# Mutating a nanobody against GreA

The target is transcription elongation factor GreA from Bacillota, or possibly one domain of it: MTQKLTQEGYDKLAEELEYLKTEGRKEAAENIKEARSHGDLSENSEYDEAMNDQGRLEARIAEIENILKNSEIISEGEVGIHIGSVVVLLDVDEDEEEEYVILGENESAPDRSYISAESPVGKQLIGKGVGDEVSVEAPGGLVNFKVTKIVK

The starting nanobody, numbered sequentially rather than by an antibody scheme: QVKLEESGGGSVQTGGSLRLTCAASGRTFDSGNMGWFRQAPGKEREFVSGINWSGGGTGYADSVKGRFTISRDNAKNTVDLQMNSLKPEDTAIYYCAAWGPDAFTTLVRLVKYWGQGTQVTVSS

Structure prediction before any mutation:
Amino acid sequence: MTQKLTQEGYDKLAEELEYLKTEGRKEAAENIKEARSHGDLSENSEYDEAMNDQGRLEARIAEIENILKNSEIISEGEVGIHIGSVVVLLDVDEDEEEEYVILGENESAPDRSYISAESPVGKQLIGKGVGDEVSVEAPGGLVNFKVTKIVK
Amino acid sequence: QVKLEESGGGSVQTGGSLRLTCAASGRTFDSGNMGWFRQAPGKEREFVSGINWSGGGTGYADSVKGRFTISRDNAKNTVDLQMNSLKPEDTAIYYCAAWGPDAFTTLVRLVKYWGQGTQVTVSS
């Protein structure tokens, strides 16, 4: 499956991949070695945790390799709103703007305004670009938003 | 449903302090984000402060930063707003607000539950 990435997004993943394959693997190996040095490997110990961490590391490496192999570079203007996006929405009826983070299921942002992608508003925003408008029913009535900026 | 009841409002002179309390109750109260809005005579309801479910993340309108402190006690299901250095401009009906898990915003129409409001009057 082809995943669409900006050049910046591709470069960040490639940089993460290089780190994981070098320093990440080194750290994982060192953590396993240190856990073994405590002499007891038979229980839910530091050893089991270190092995689980290595597994997650290798899974992340494989995931990034697959993403980069199957990616298509697109301009930032072609990236629609997605989970993780930071967007500026104009409340057309009140003529007020606010910056929001779009979050996934069971996520929250303790220090900023957010909209869940699973909410009625969030579902309408996924895939939208700058200049797009959405009208959604909210607890307090109909809300008309215009996407004025996608920060990231 | 979640029910919100405000208390602690009243009249004070400029420079005074008040502490508002919002008690949340209901059959299925979700530990969600809560906060305060206010509405002055002839104006639209505006965001004052919010606090996330854990109590670690707080937000404040610029007009109240440094003067108001929001806190919560999840064992009592209450959210408090300590208002210090009150000004006549703070005169308003203060409403407790609860967002569900879907959003945490300054927009009135995205608030899921409202209290009945409590009057705060700050005289010169």

Every structure and every verdict on binding here comes from computed predictions, not from measurements.

Round 1. A quick look at threonine in place of Leu110, in the binder's CDR3 loop: it seems to hurt predicted binding. The side chain becomes smaller and more polar, but neither version has a reliable placement on GreA, so contacts cannot explain the drop. The starting design remains the parent, the best design so far, on which new mutations are made.

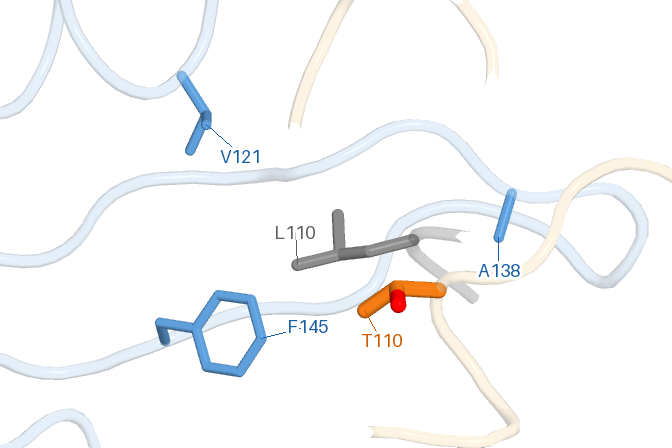
Threonine in place of Leu110 with target Val121, Ala138 and Phe145, showing the old side chain in gray, the new one in orange and target residues in blue. Dashes in these pictures mark polar contacts in a single prediction; some don't hold up in repeat predictions, and the text doesn't count them.

Round 2. With tryptophan in place of Asn52 in CDR2, plus phenylalanine in place of Pro101 and glutamine in place of Leu110 in CDR3, predicted binding suffers. The binder's position stays uncertain despite the added aromatic rings, and all three mutations are dropped.

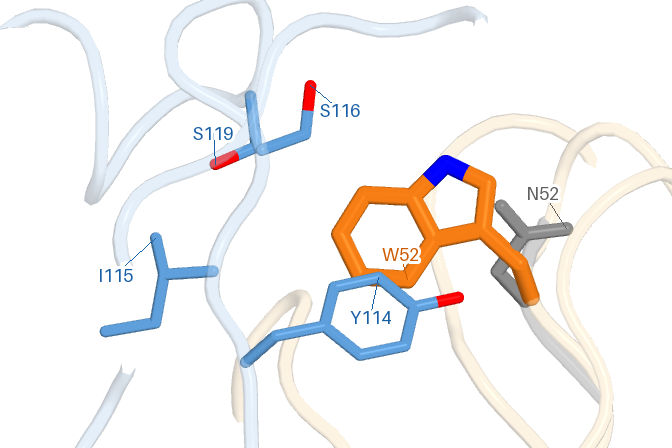
Tryptophan in place of Asn52 with target Tyr114, Ile115 and Ser116, the old binder laid onto the new pose.

Round 3. Tryptophan in place of Leu107 and valine in place of both Arg109 and Lys112: likely a poorer binder than the parent, by prediction. CDR3 trades positive charges for hydrophobic surface without finding a definite docking site. The parent stays.

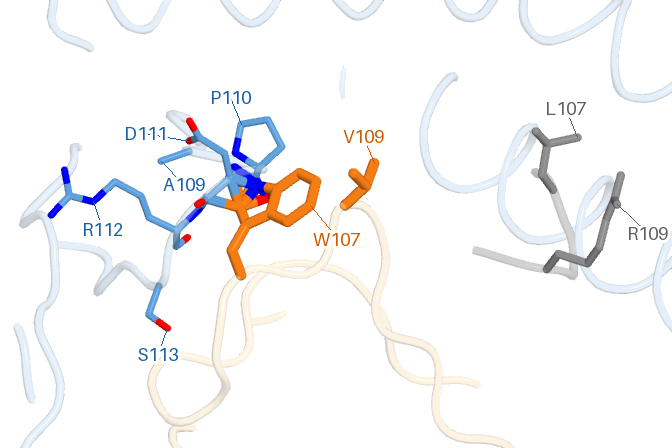
Valine in place of Arg109 and tryptophan in place of Leu107 with target Ala109 through Ser113, the old binder laid onto the new pose.

Round 4. The complex with glutamate in place of the binder's Phe104, lysine in place of Thr106 and tryptophan in place of Leu110 is predicted to be looser than the parent's. Neither structure is dependable enough to say why, and these CDR3 mutations are discarded.

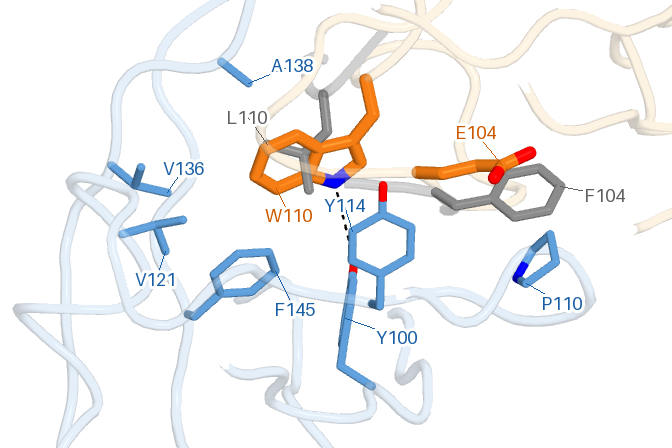
Tryptophan in place of Leu110 and glutamate in place of Phe104, with target Tyr100, Tyr114 and Phe145.

Round 5. Putting aspartate in place of Thr58, leucine in place of Thr106 and glutamate in place of Arg109 weakens modelled binding. CDR2 and CDR3 both become more negative, but with the geometry unresolved, no particular repulsion can be blamed. The parent is unchanged.

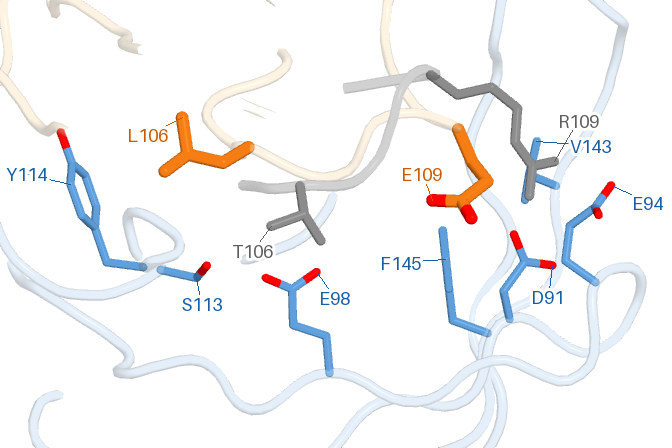
Glutamate in place of Arg109 and leucine in place of Thr106, with target Asp91, Glu94 and Glu98.

Round 6. For predicted binding, the combination of isoleucine in place of Ala103, glutamine in place of Thr105 and asparagine in place of Arg109 is harmful. This version of CDR3 offers no trustworthy contacts to interpret, and it is set aside.

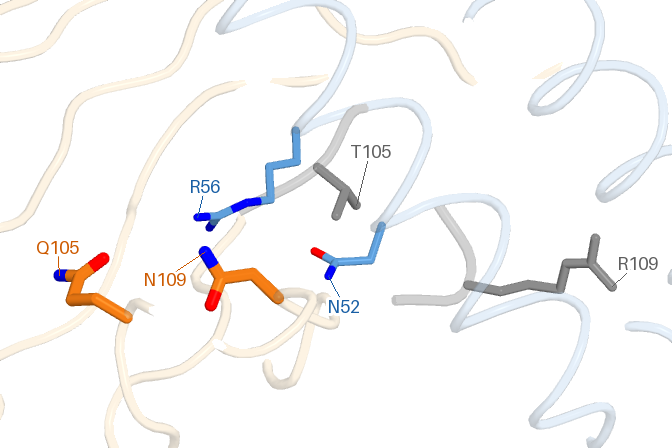
Asparagine in place of Arg109 and glutamine in place of Thr105 with the target's Asn52 and Arg56, the old binder laid onto the new pose.

Round 7. A quick check of arginine in place of Gly57, glycine in place of Asp102 and tryptophan in place of Phe104: they seem to hurt predicted binding. CDR2 loses a flexible glycine and CDR3 gains one, but how either loop meets GreA remains unclear. The starting design is still the parent.

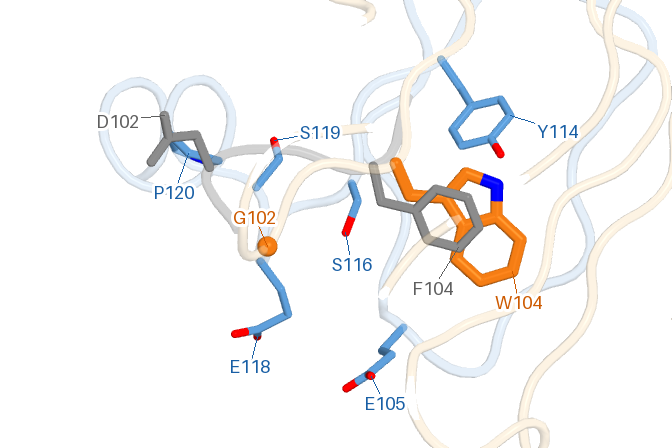
Tryptophan in place of Phe104 and glycine in place of Asp102 with target Tyr114, Ser116 and Glu118, the old binder laid onto the new pose.

Round 8. With methionine in place of Ala103 and glycine in place of Thr105, predicted binding improves greatly. The nanobody now takes up a well-defined position. In CDR3, Met103 rests against target Ile115, while Gly105 only grazes target Glu98, Tyr100 and Ser113. Methionine may reach hydrophobic surface that alanine cannot, and glycine may give the loop room to bend close to the target. Their contributions cannot be separated, and both pass into the new parent.

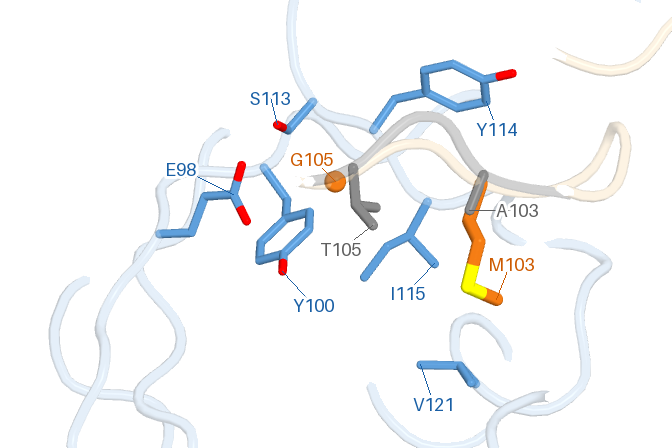
Glycine in place of Thr105 and methionine in place of Ala103, with target Glu98, Tyr100, Ser113 and Ile115.

Round 9. Glutamate in place of Arg109, this time alone: expected to be a poorer binder than the parent. The CDR3 arginine forms salt bridges with target Asp91 and Asp93, hydrogen-bonds to the backbone of target Gly140 and Leu142, and lies against Gly140 and Val143. Glutamate keeps only the Val143 contact and brings its negative charge near target Asp91 and Glu96. Repulsion where there was attraction probably explains the decline. Binder Leu107 also loses touch with Asp91, and new packing by binder Met103 and Leu110 does not compensate. Arginine stays.

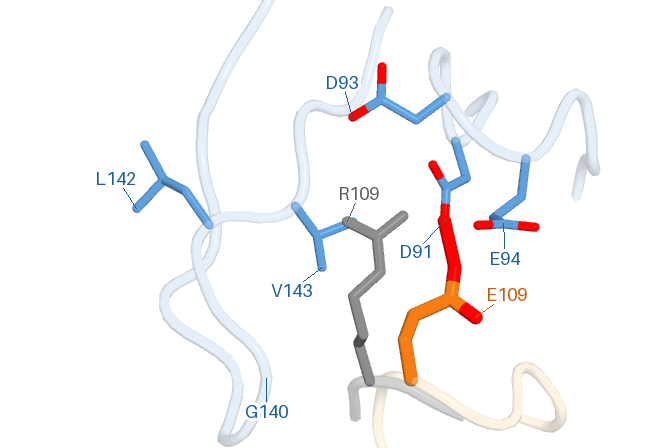
Glutamate in place of Arg109, with target Asp91, Asp93, Gly140 and Val143.

Round 10. The complex bearing phenylalanine in place of the binder's Leu110 is predicted to be tighter than the parent's. Leucine merely brushes target Tyr100, Ala138 and Pro139, whereas phenylalanine nestles among Tyr100, Ile115, Ala138 and Phe145. Binder Met103 also gains contact with target Pro139. The larger, flat ring seems to fill a hydrophobic patch that leucine leaves partly open. Because this mutation comes alone, it earns the credit, and it is carried forward.

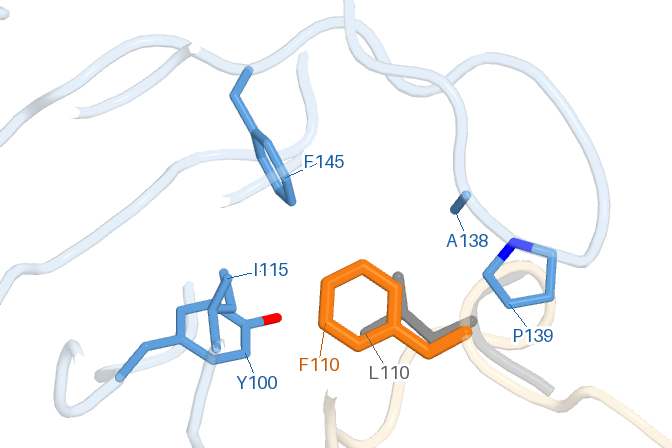
Phenylalanine in place of Leu110, with target Tyr100, Ile115, Ala138 and Phe145.

Round 11. Serine in place of Gly55, in CDR2, sharply weakens modelled binding. Glycine has no lasting contact with GreA, while serine hydrogen-bonds to target Ser108. Other contacts appear too, including a bond from binder Asn52 to target Tyr114. However, the backbone of binder Pro101 loses its bond to Tyr114, and Met103 leaves target Val121 and Pro139 for Tyr100. Glycine allows backbone shapes that serine resists, so a change in CDR2 may be shifting how CDR3 sits. The parent keeps Gly55.

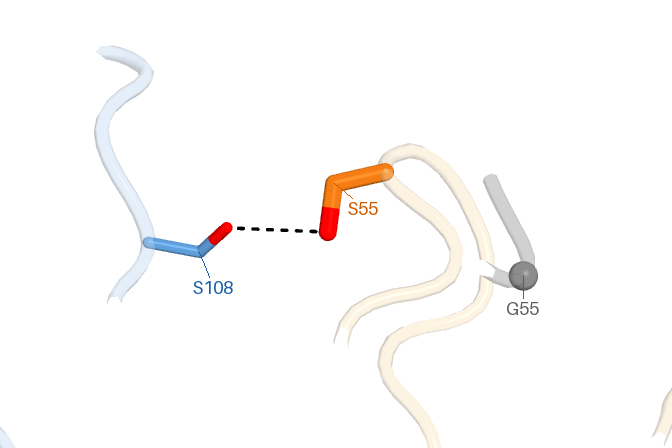
Serine in place of Gly55 with target Ser108, the old binder laid onto the new pose.

Round 12. For predicted binding, the set of tyrosine in place of Asn33, leucine in place of Asp102 and arginine in place of Leu107 is beneficial. In CDR1, Asn33 makes no consistent contact, but tyrosine hydrogen-bonds to the backbone of target Pro110 and Arg112 and leans on Tyr114. In CDR3, Leu102 preserves aspartate's backbone bond with target Ser116 and its contact with Ser119, and adds packing against Ser116. Arg107 retains leucine's contacts with target Asp91 and Phe145 while forming salt bridges to Asp91, Glu96 and Glu98. Its long stem and positive tip seem suited to a spot where acidic residues border an aromatic ring. Meanwhile, binder Asn52 gains bonds to the backbone of target Ala109 and Pro110, and binder Arg109 gives up its bridge to Asp91. All three mutations join the parent and share the credit.

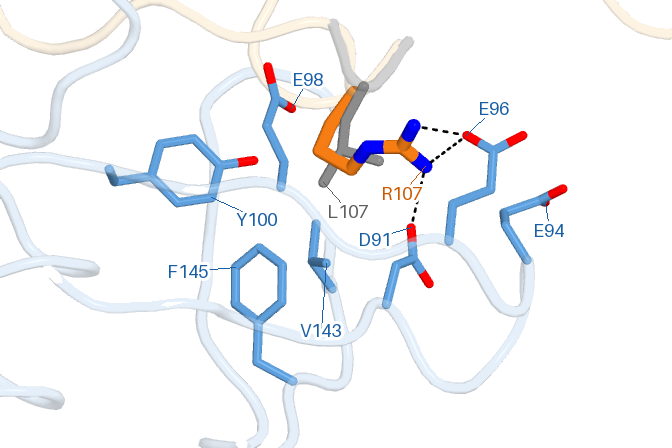
Arginine in place of Leu107, with target Asp91, Glu96, Glu98 and Phe145.

Round 13. A quick pass on tyrosine in place of Phe104 and tryptophan in place of Lys112: they seem to hurt predicted binding badly. In the parent, Phe104 lies along target Arg112, Ser113 and Tyr114, pairing backbone to backbone with Tyr114, and binder Lys112 rests on target Pro139. The variant no longer docks convincingly. Extra bulk at either CDR3 site could be responsible, but that is a guess. Neither mutation is kept.

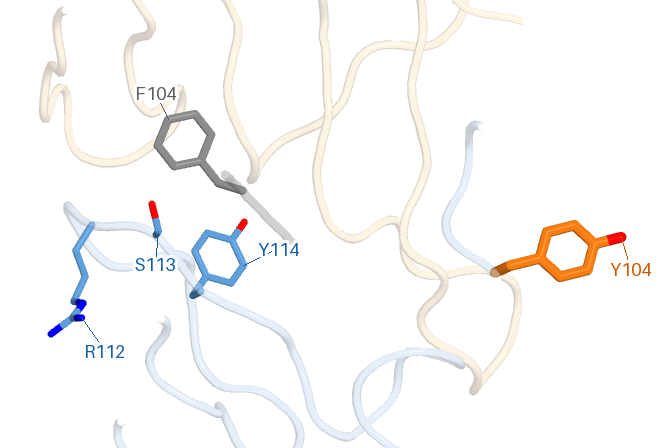
Tyrosine in place of Phe104 with target Arg112, Ser113 and Tyr114, the variant laid onto the parent's pose.

Round 14. With phenylalanine in place of Tyr33 and aspartate in place of Gly105, predicted binding suffers heavily. Phe33 still meets target Tyr114 but, lacking the hydroxyl, makes no bonds to the backbone of Pro110 and Arg112. Binder Asn52 also loses its bonds to target Ala109, Pro110 and Asp111. Asp105 gains packing and a hydrogen bond with target Tyr100, though it puts an acid at a position near target Glu98. The lost polar network is a plausible cause, and repulsion may add to it. New contacts by binder Arg109 and Phe110 do not make up the difference, so the parent stands.

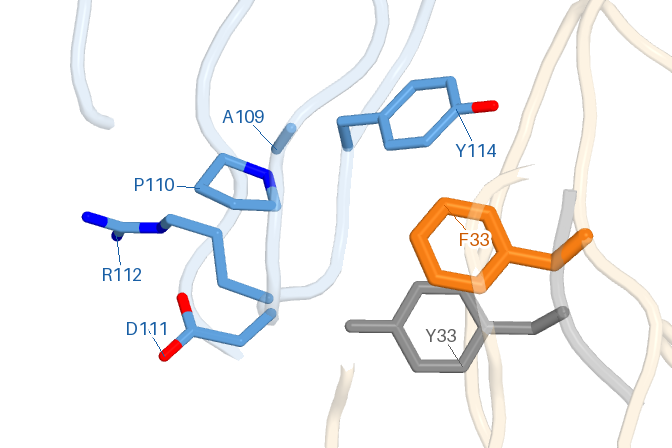
Phenylalanine in place of Tyr33, with target Pro110, Asp111, Arg112 and Tyr114.

Round 15. Aspartate in place of both Gly55 and Gly105, with alanine in place of Phe104: predicted to be a far poorer binder than the parent. The variant has no credible placement on GreA. Alanine removes the ring that covers target Arg112 through Tyr114, while the aspartates replace glycines that skim target Asp111 and Glu98, respectively. Lost packing, like charges and stiffer loops could each contribute. None of these mutations goes forward.

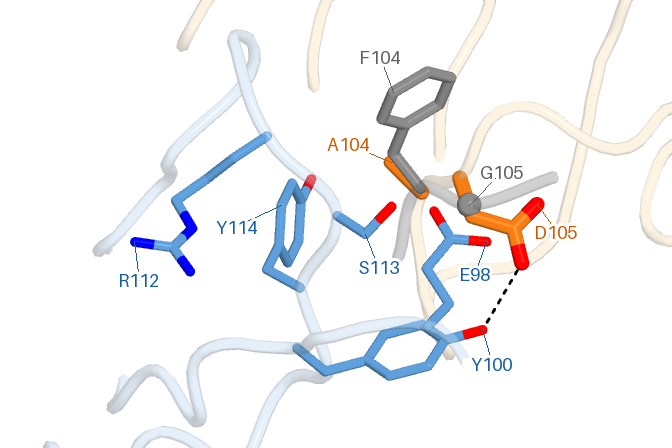
Alanine in place of Phe104 and aspartate in place of Gly105, with target Glu98, Tyr100, Arg112 and Tyr114.

The best design overall comes from round 12. It carries Tyr33, Leu102, Met103, Gly105, Arg107 and Phe110, and is predicted to bind far better than the start, with a confidently modelled interface.

Its sequence: QVKLEESGGGSVQTGGSLRLTCAASGRTFDSGYMGWFRQAPGKEREFVSGINWSGGGTGYADSVKGRFTISRDNAKNTVDLQMNSLKPEDTAIYYCAAWGPLMFGTRVRFVKYWGQGTQVTVSS

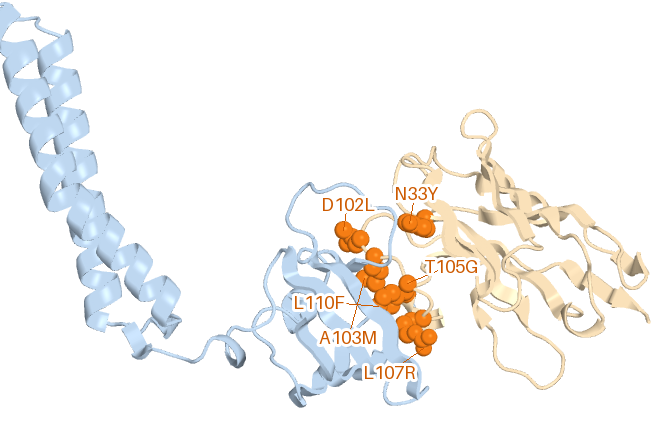
The whole final complex, with the target in pale blue, the binder in pale orange and side chains that differ from the start as orange spheres.

Against GreA, the predictions favor an interface led by CDR3. Its hydrophobic anchors are Phe110, among target Tyr100, Ile115, Ala138 and Phe145; Met103, against target Val121 and Pro139; and Phe104, along target Arg112 through Tyr114. Backbone hydrogen bonds tie the loop to target Tyr114 and Ser116, and the binder's position 105 stays small.

Around these anchors, they favor positive and hydrogen-bonding side chains. Arg107 faces target Asp91, Glu96 and Glu98, Thr106 also bonds to that Glu98, and Arg109 lies along target Gly140, Gly141 and Val143. Outside CDR3, Tyr33 and Asn52 hold the target loop from Ala109 to Arg112.

The clearest things to avoid in the binder are glutamate at 109 and serine at 55, each of which lowers predicted binding on its own. Replacing Phe104, removing the Tyr33 hydroxyl, and putting aspartate at 105 or tryptophan at 112 also look unfavorable, although each appears only alongside other mutations.